# Design review: a minibinder for a PepSY-like protein

The target is a beta-lactamase-inhibitor-like, PepSY-like protein from Bacteroidota, or possibly one domain of it.

Target sequence: MKTILALAFTFLVLPCFGQQKYEREYRIKSGAVPQKAARFINEVFNQTTIHWYGEESLTGTTIEAKLKSGGKRYSIEFDLSGKIQDVEIQRRFNQIPAQTRKTLSEGLNQKFDRFSVVKTQLQWTASQDDLKTAILTDKLPSSVQIRYELILKARKNRSANYYEVLCEQNGAIVSIHQLVQRNTNNLIY

Starting binder: MSELERLREAIENASGSDGDEDEKASLEEFIEYLMNDKQQSMSEEERKELFRLYDSFFDKFWGR

Co-folded model of the target and the binder:
Amino acid sequence: MKTILALAFTFLVLPCFGQQKYEREYRIKSGAVPQKAARFINEVFNQTTIHWYGEESLTGTTIEAKLKSGGKRYSIEFDLSGKIQDVEIQRRFNQIPAQTRKTLSEGLNQKFDRFSVVKTQLQWTASQDDLKTAILTDKLPSSVQIRYELILKARKNRSANYYEVLCEQNGAIVSIHQLVQRNTNNLIY
Amino acid sequence: MSELERLREAIENASGSDGDEDEKASLEEFIEYLMNDKQQSMSEEERKELFRLYDSFFDKFWGR
């Protein structure tokens, strides 16, 4: 019966017990960075200051490089072995394509009474070679998955909270997670 | 005057939810600039103040 399978993938998330995101971010010295991660950064970015962070969450620990290059602010995430997980590039919300913003805003307005976007990031996921190509050239390989990650403050039923929202390139919402309010570095770069 | 002090004053002087839509957009743009471009050079206390100021802004324009 296809109905049972559909219910497993389409259940409503209850607002009171929606998944919350907990993350703890801390500075680390370059000597504690996996060689594979440091090598990727050094091969792709030239003569730039790199700020390295560890990020601890309920699902594990990752390593993040934050840097500015070519007028763009990058956040590049690696696992503990130094394998790249994604590349994120800061954007302003009004720099997202207009149709994407429209579709995303329609979805957000169905969920919240009001919202205000605090931070927007373009997110690339792909193989290391494709991510390297995407950073070094103006040509984005077709295998690169594009999503947008937002931090917003939003009100529903007189309660206002911070949320992390992930959407597809077309603006369709993938996930909404309420952020833990006591996190100092986890909400914003 | 620091950028955080400028933000605080701008929020305090703003008309609120019955004010100019350009005023709201201008403040939101300034906050987005601070959040994205200046946070890395801020102390932890300055970052906490930035979020407190944003909360104040949100309450003034959308919190009712």
């Amino acid at each position: 019966m296809k109905t049972i399978l559909a219910l497993a993938f389409t259940f409503l998330v209850l607002p009171c017990f929606g998944q919350q995101k907990y993350e703890r971010e801390y500075r680390i010295k370059s000597g504690a960075v996996p060689q594979k991660a440091a090598r990727f950064i050094n091969e792709v970015f030239n003569q730039t200051t790199i700020h390295w962070y560890g990020e601890e969450s309920l699902t594990g620990t990752t390593i993040e490089a934050k840097l500015k290059s070519g007028g763009k602010r990058y956040s590049i995430e690696f696992d503990l072995s130094g394998k790249i997980q994604d590349v994120e590039i800061q954007r302003r919300f009004n720099q997202i394509p207009a149709q994407t913003r429209k579709t995303l805003s329609e979805g957000l307005n169905q969920k919240f009474d009001r919202f205000s976007v605090v931070k927007t990031q373009l997110q690339w996921t792909a193989s290391q070679d494709d991510l390297k190509t995407a950073i070094l050239t103006d040509k984005l390989p077709s295998s690169v998955q594009i999503r947008y990650e937002l931090i917003l403050k939003a009100r529903k039923n007189r309660s206002a909270n911070y949320y992390e929202v992930l959407c597809e390139q077309n603006g369709a919402i993938v996930s909404i997670h309420q952020l833990v309010q006591r996190n100092t570095n986890n909400l914003i770069y | 005057m620091s950028e955080l002090e400028r933000l605080r004053e701008a929020i305090e002087n703003a008309s609120g939810s019955d004010g100019d839509e350009d005023e709201k957009a201008s403040l939101e743009e300034f906050i987005e600039y601070l959040m994205n471009d200046k946070q890395q050079s801020m102390s932890e206390e300055e970052r906490k103040e930035l979020f407190r100021l944003y909360d104040s802004f949100f309450d003034k324009f959308w919190g009712r």

All structures and outcomes here are computed predictions, and none has been checked by experiment.

## 1. Glu32 to Asp and Arg47 to Ser

Binder Glu32, in helix 2, rests against target Arg92 and hydrogen-bonds to the backbone of target Phe93, while binder Arg47, in helix 3, only grazes target Asn185. With both substitutions, predicted affinity is about unchanged, and the starting design remains the running best.

Asp32 trades the backbone bond for a salt bridge to target Arg92, and Ser47 has no steady partner. Binder Met35 gains a hydrogen bond, while binder Glu28, Gln39 and Phe58 lose contacts, so gains and losses may cancel.

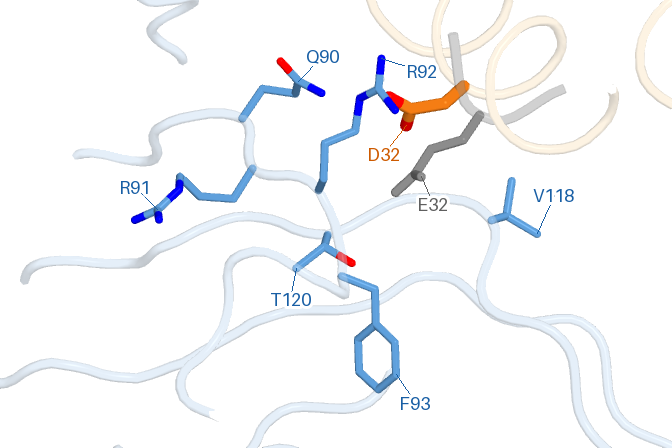
Binder Glu32 (gray) to Asp (orange), with target residues in blue, including Arg92 and Phe93. The close-ups each come from a single predicted structure, whose polar contacts are dashed; some don't hold up in repeat predictions, and the text doesn't count them.

## 2. Arg47 to Phe

An aromatic ring replaces the charged binder side chain that brushes target Asn185. The substitution is computed to be unfavorable and is dropped. The mutant cannot be placed reliably on the target, so its contacts offer no explanation.

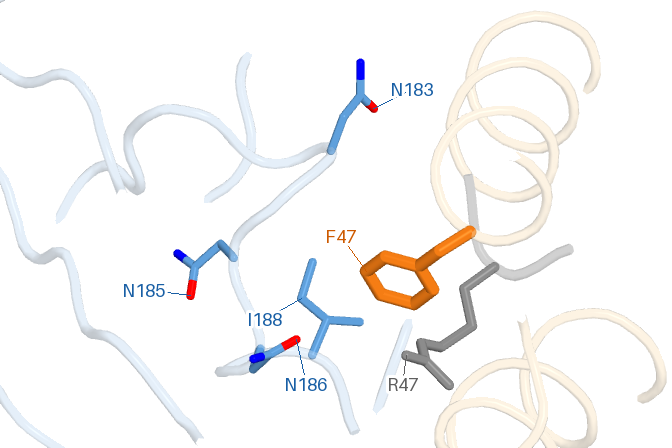
Binder Arg47 to Phe, with target Asn183, Asn185, Asn186 and Ile188.

## 3. Gln39 to Tyr

Binder Gln39, in helix 2, lies against target Ile188. With tyrosine there, the modelled interface improves, and this mutant becomes the running best.

Tyr39 keeps the same partner, and its broad ring probably covers the nonpolar isoleucine better than an amide does. Elsewhere, binder Asp55 settles against target Tyr162, and binder Gln40 loses its hydrogen bond to target Arg73.

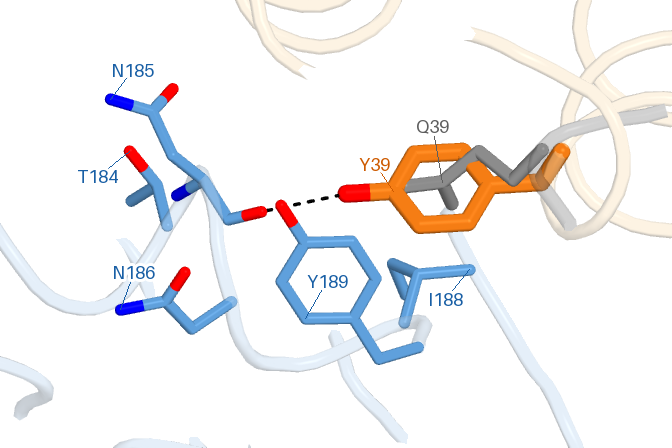
Binder Gln39 to Tyr, with target Ile188, Tyr189 and neighbouring residues.

## 4. Arg47 to Leu

In the running best, binder Arg47 has no lasting contact with the target. Leucine is predicted to weaken binding, so arginine stays.

Leu47 finds no partner either, and the contacts do not explain the loss. Since phenylalanine also fares worse, while serine is tolerated alongside Asp32, this position may prefer a polar side chain.

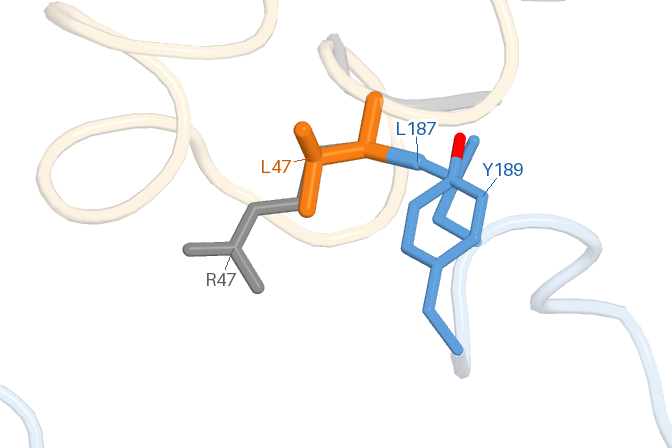
Binder Arg47 to Leu, with target Leu187 and Tyr189.

## 5. Asp55 to Glu and Asp59 to Asn

Both binder residues sit in helix 3. Asp55 forms a salt bridge with target Lys153 and both touches and hydrogen-bonds to target Tyr162, while Asp59 just reaches the same lysine. The modelled interaction gets much weaker, and neither substitution is kept.

The mutant's position on the target is uncertain. Lengthening one acid and neutralizing the other might disturb the pairing with target Lys153, but this mutant alone cannot separate their effects.

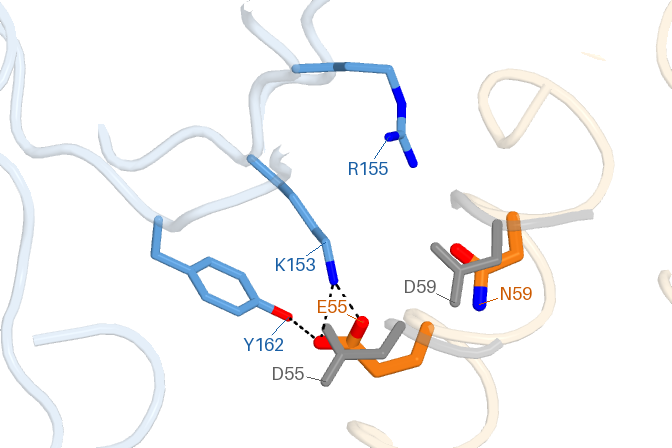
Binder Asp55 to Glu and Asp59 to Asn, with target Lys153, Arg155 and Tyr162.

## 6. Asp55 to Glu

Here the binder acid that engages target Lys153 and Tyr162 grows by a methylene group, with binder Asp59 left intact. Predicted affinity falls, and the running best stands.

Glu55 keeps the same interactions, and binder Met35 and Tyr54 even gain packing, so no lost contact accounts for the result. The longer chain may pay in strain or flexibility to reach those partners. The larger drop in mutant 5 suggests that Asn59 adds a cost, at least beside Glu55.

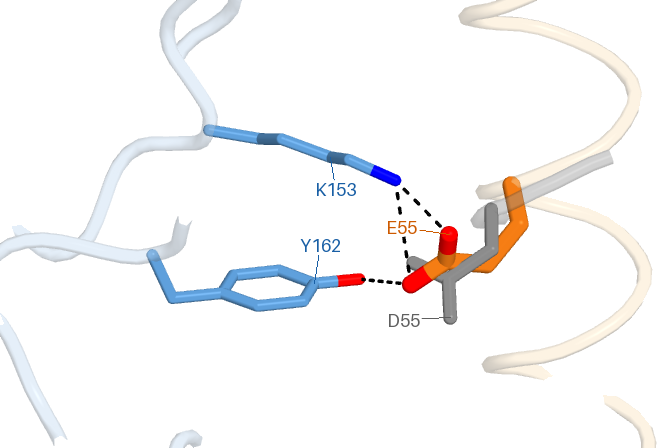
Binder Asp55 to Glu, with target Lys153 and Tyr162.

## 7. Gln40 to Glu

Binder Gln40, in helix 2, hydrogen-bonds to target Tyr53 and to the backbone of target Tyr189. Turning its amide into an acid is computed to be favorable, and Glu40 joins Tyr39 in the running best.

Glu40 exchanges those bonds for a salt bridge with target Lys66. The charge pairing probably outweighs them, even though binder Asp55 also loses its packing against target Tyr162.

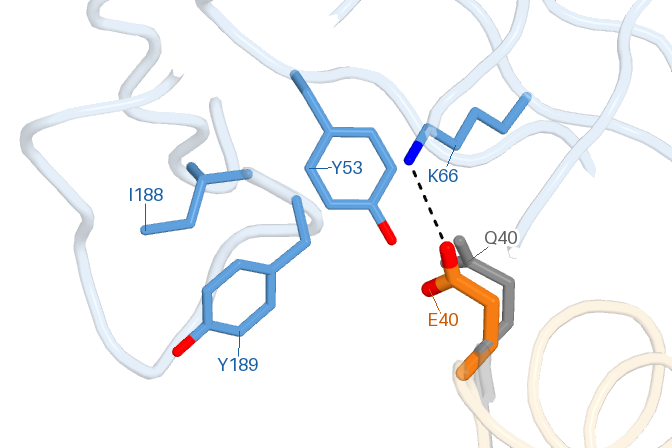
Binder Gln40 to Glu, with target Tyr53, Lys66, Ile188 and Tyr189.

## 8. Glu44 to Asp

Binder Glu44, in helix 3, makes only glancing contact with target Thr184 and Asn185. Shortening it leaves the modelled interaction much as it was, and glutamate is retained. Asp44 has no steady hold on the target, which suggests that the original contact contributes little.

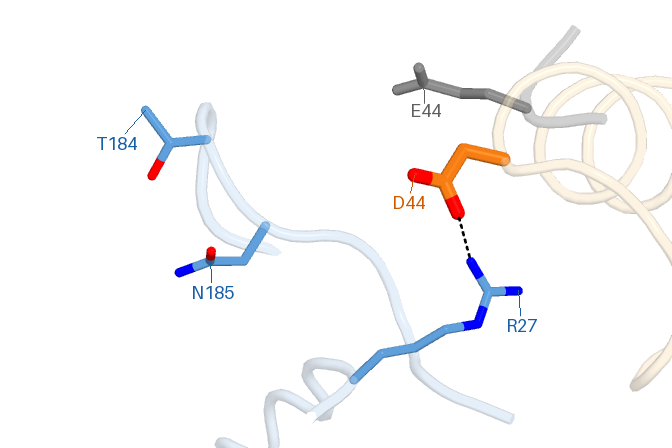
Binder Glu44 to Asp, with target Arg27, Thr184 and Asn185.

## 9. Glu32 to Lys

This substitution reverses the charge of the binder residue that lies against target Arg92 and bonds to the backbone of target Phe93. The modelled interface deteriorates sharply, and the mutant is set aside.

Lys32 loses both partners and hydrogen-bonds to the backbone of target Val117, while binder Asn36 gains hydrogen bonds to target Gln90. These apparently cannot make up for replacing attraction to the arginine with repulsion.

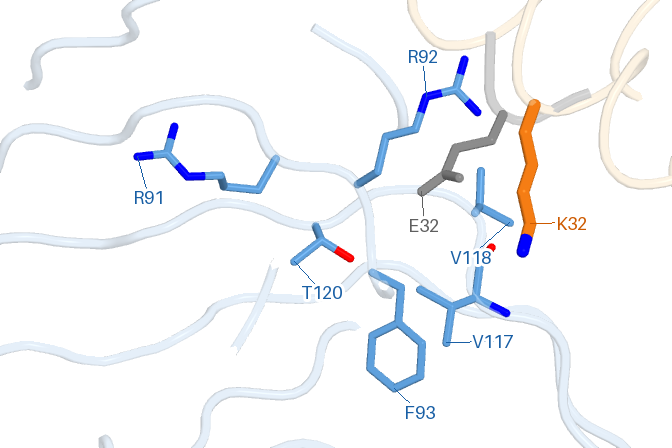
Binder Glu32 to Lys, with target residues including Arg92, Phe93 and Val117.

## 10. Glu40 to Gly

Glycine removes the binder side chain that pairs with target Lys66. The modelled interaction gets weaker, so Glu40 stays.

Gly40 makes no stable contact, although binder Met35 now reaches target Ile188. The missing salt bridge is the likely cause, in line with mutant 7, and glycine may also loosen helix 2.

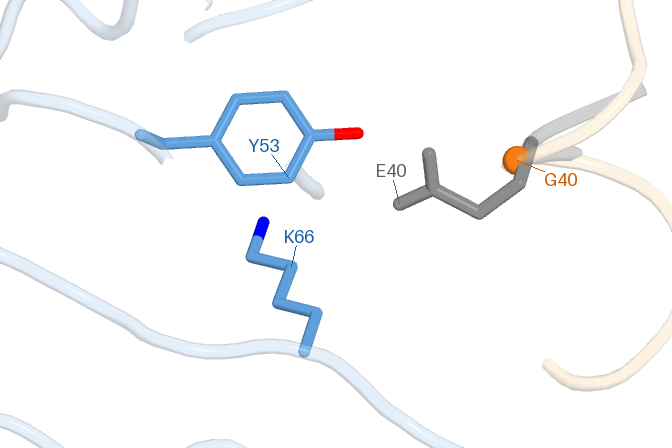
Binder Glu40 to Gly, with target Tyr53 and Lys66.

## 11. Met35 to Val

Binder Met35, in helix 2, leans on target Val118. Valine is predicted to strengthen binding and is carried forward with Tyr39 and Glu40.

Val35 sits against target Lys119 and Ile188 instead. A compact, branched side chain may fit this spot better, and it gives up less freedom on binding than a flexible methionine.

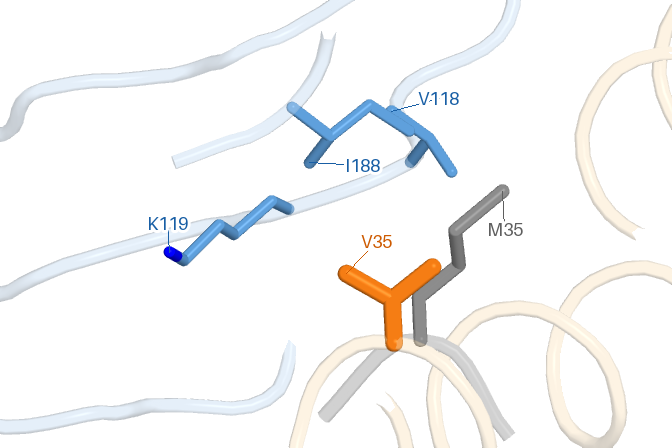
Binder Met35 to Val, with target Val118, Lys119 and Ile188.

## 12. Glu28 to Gln

Binder Glu28, in helix 2, hydrogen-bonds to target Ser116. Predicted affinity holds about level with the amide, and the running best is unchanged.

Gln28 preserves that bond and adds another to the backbone of target Val117, while the backbone of binder Asp37 bonds to target Arg73. The additions bring no clear benefit, and a charge at this position seems dispensable.

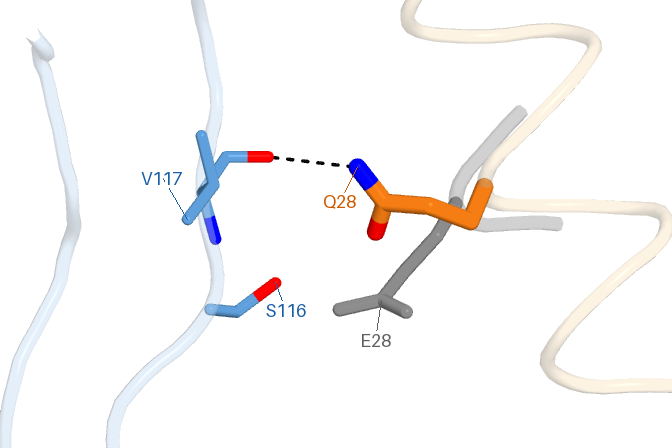
Binder Glu28 to Gln, with target Ser116 and Val117.

## 13. Glu44 to Ser

In the running best, binder Glu44 now rests on target Asn185. Serine is computed to be roughly neutral and is not adopted. Ser44 gives up the contact, which, as with aspartate, points to a minor role for this position.

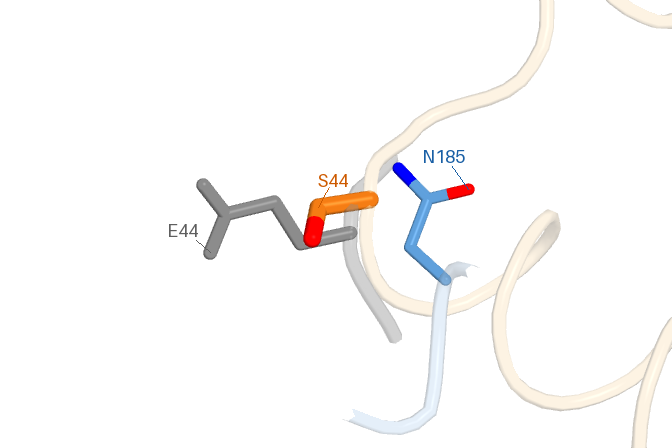
Binder Glu44 to Ser, with target Asn185.

## 14. Glu32 to Phe

Binder Glu32 still touches target Arg92 and bonds to the backbone of target Phe93. With phenylalanine, predicted affinity falls steeply, and glutamate is kept.

The ring still meets target Arg92 but cannot make the backbone bond. Binder Glu29 picks up a salt bridge to that arginine and binder Asn36 meets target Gln90, while binder Glu28 and Val35 lose target Ser116 and Lys119, respectively. Together with the aspartate and lysine mutants, this suggests that position 32 needs an acid and that packing alone is insufficient.

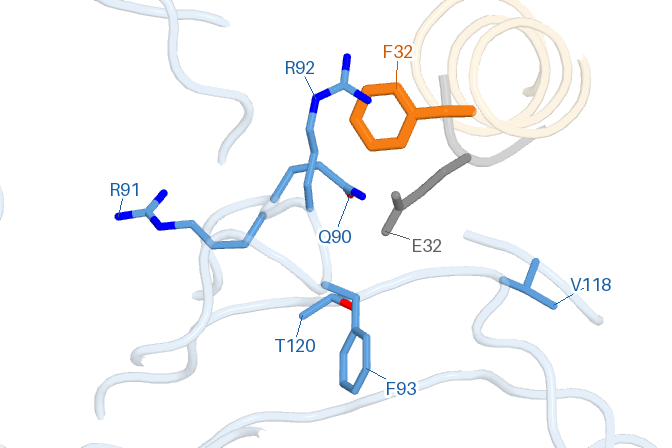
Binder Glu32 to Phe, with target residues including Gln90, Arg92 and Phe93.

## 15. Glu5 to Lys and Trp62 to Phe

Binder Glu5, in helix 1, has no regular contact with the target, while binder Trp62, in helix 3, lies against target Arg114 and Ser116. With both substitutions the modelled interaction gets stronger, and the mutant becomes the running best.

Lys5 also lacks a partner. Phe62 keeps tryptophan's contacts, adds target Phe115, and hydrogen-bonds through its backbone to target Arg155. The backbone of binder Phe61 bonds to target Arg114, although binder Lys24 now brings a like charge near that arginine. The smaller ring may let the helix end seat more closely, but neither substitution is tested alone, so the gain belongs to the pair.

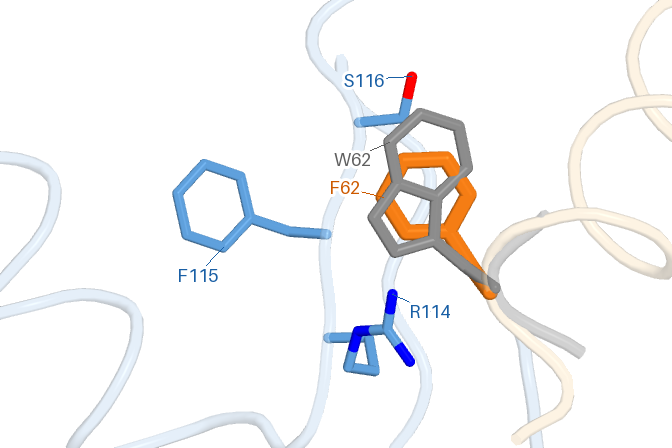
Binder Trp62 to Phe, with target Arg114, Phe115 and Ser116.

## What the predictions favor

The overall best design carries Glu5 to Lys, Met35 to Val, Gln39 to Tyr, Gln40 to Glu and Trp62 to Phe. Its interface is confidently modelled, and its predicted binding is far stronger than that of the starting design.

Final binder: MSELKRLREAIENASGSDGDEDEKASLEEFIEYLVNDKYESMSEEERKELFRLYDSFFDKFFGR

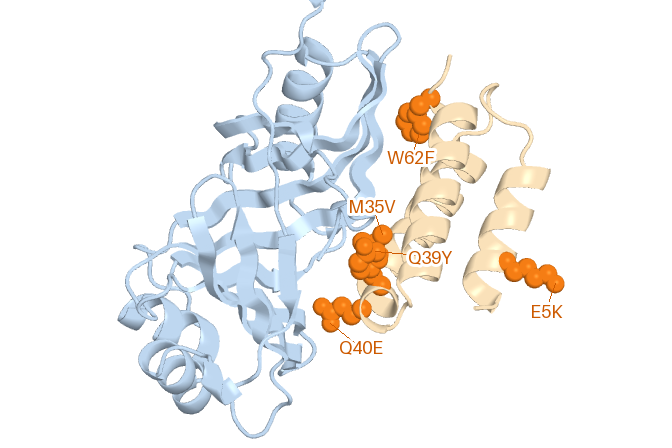
The final complex, with the target in pale blue, the binder in pale orange and the substituted side chains as orange spheres.

On binder helix 2, the predictions favor acids facing the target's basic residues: Glu32 at target Arg92 and Glu40 at target Lys66. Binder Asp37, never varied, likewise pairs with target Arg73. Around target Ile188, they favor a compact nonpolar residue at binder position 35 and an aromatic one at 39.

On helix 3, they favor the short acid Asp55 against target Lys153 and Tyr162. Binder Phe51, Tyr54 and Phe58 form an aromatic face over target residues including Ser116, Lys153, Tyr162 and Ile188, though no substitution tests them. Binder Phe62 extends that face and is favored in combination with Lys5.

Binder position 28 tolerates an amide, and position 44 accepts smaller polar residues. The predictions argue against a basic or aromatic residue at 32, glycine at 40, large hydrophobic residues at 47, and a longer acid at 55, especially with Asp59 neutralized.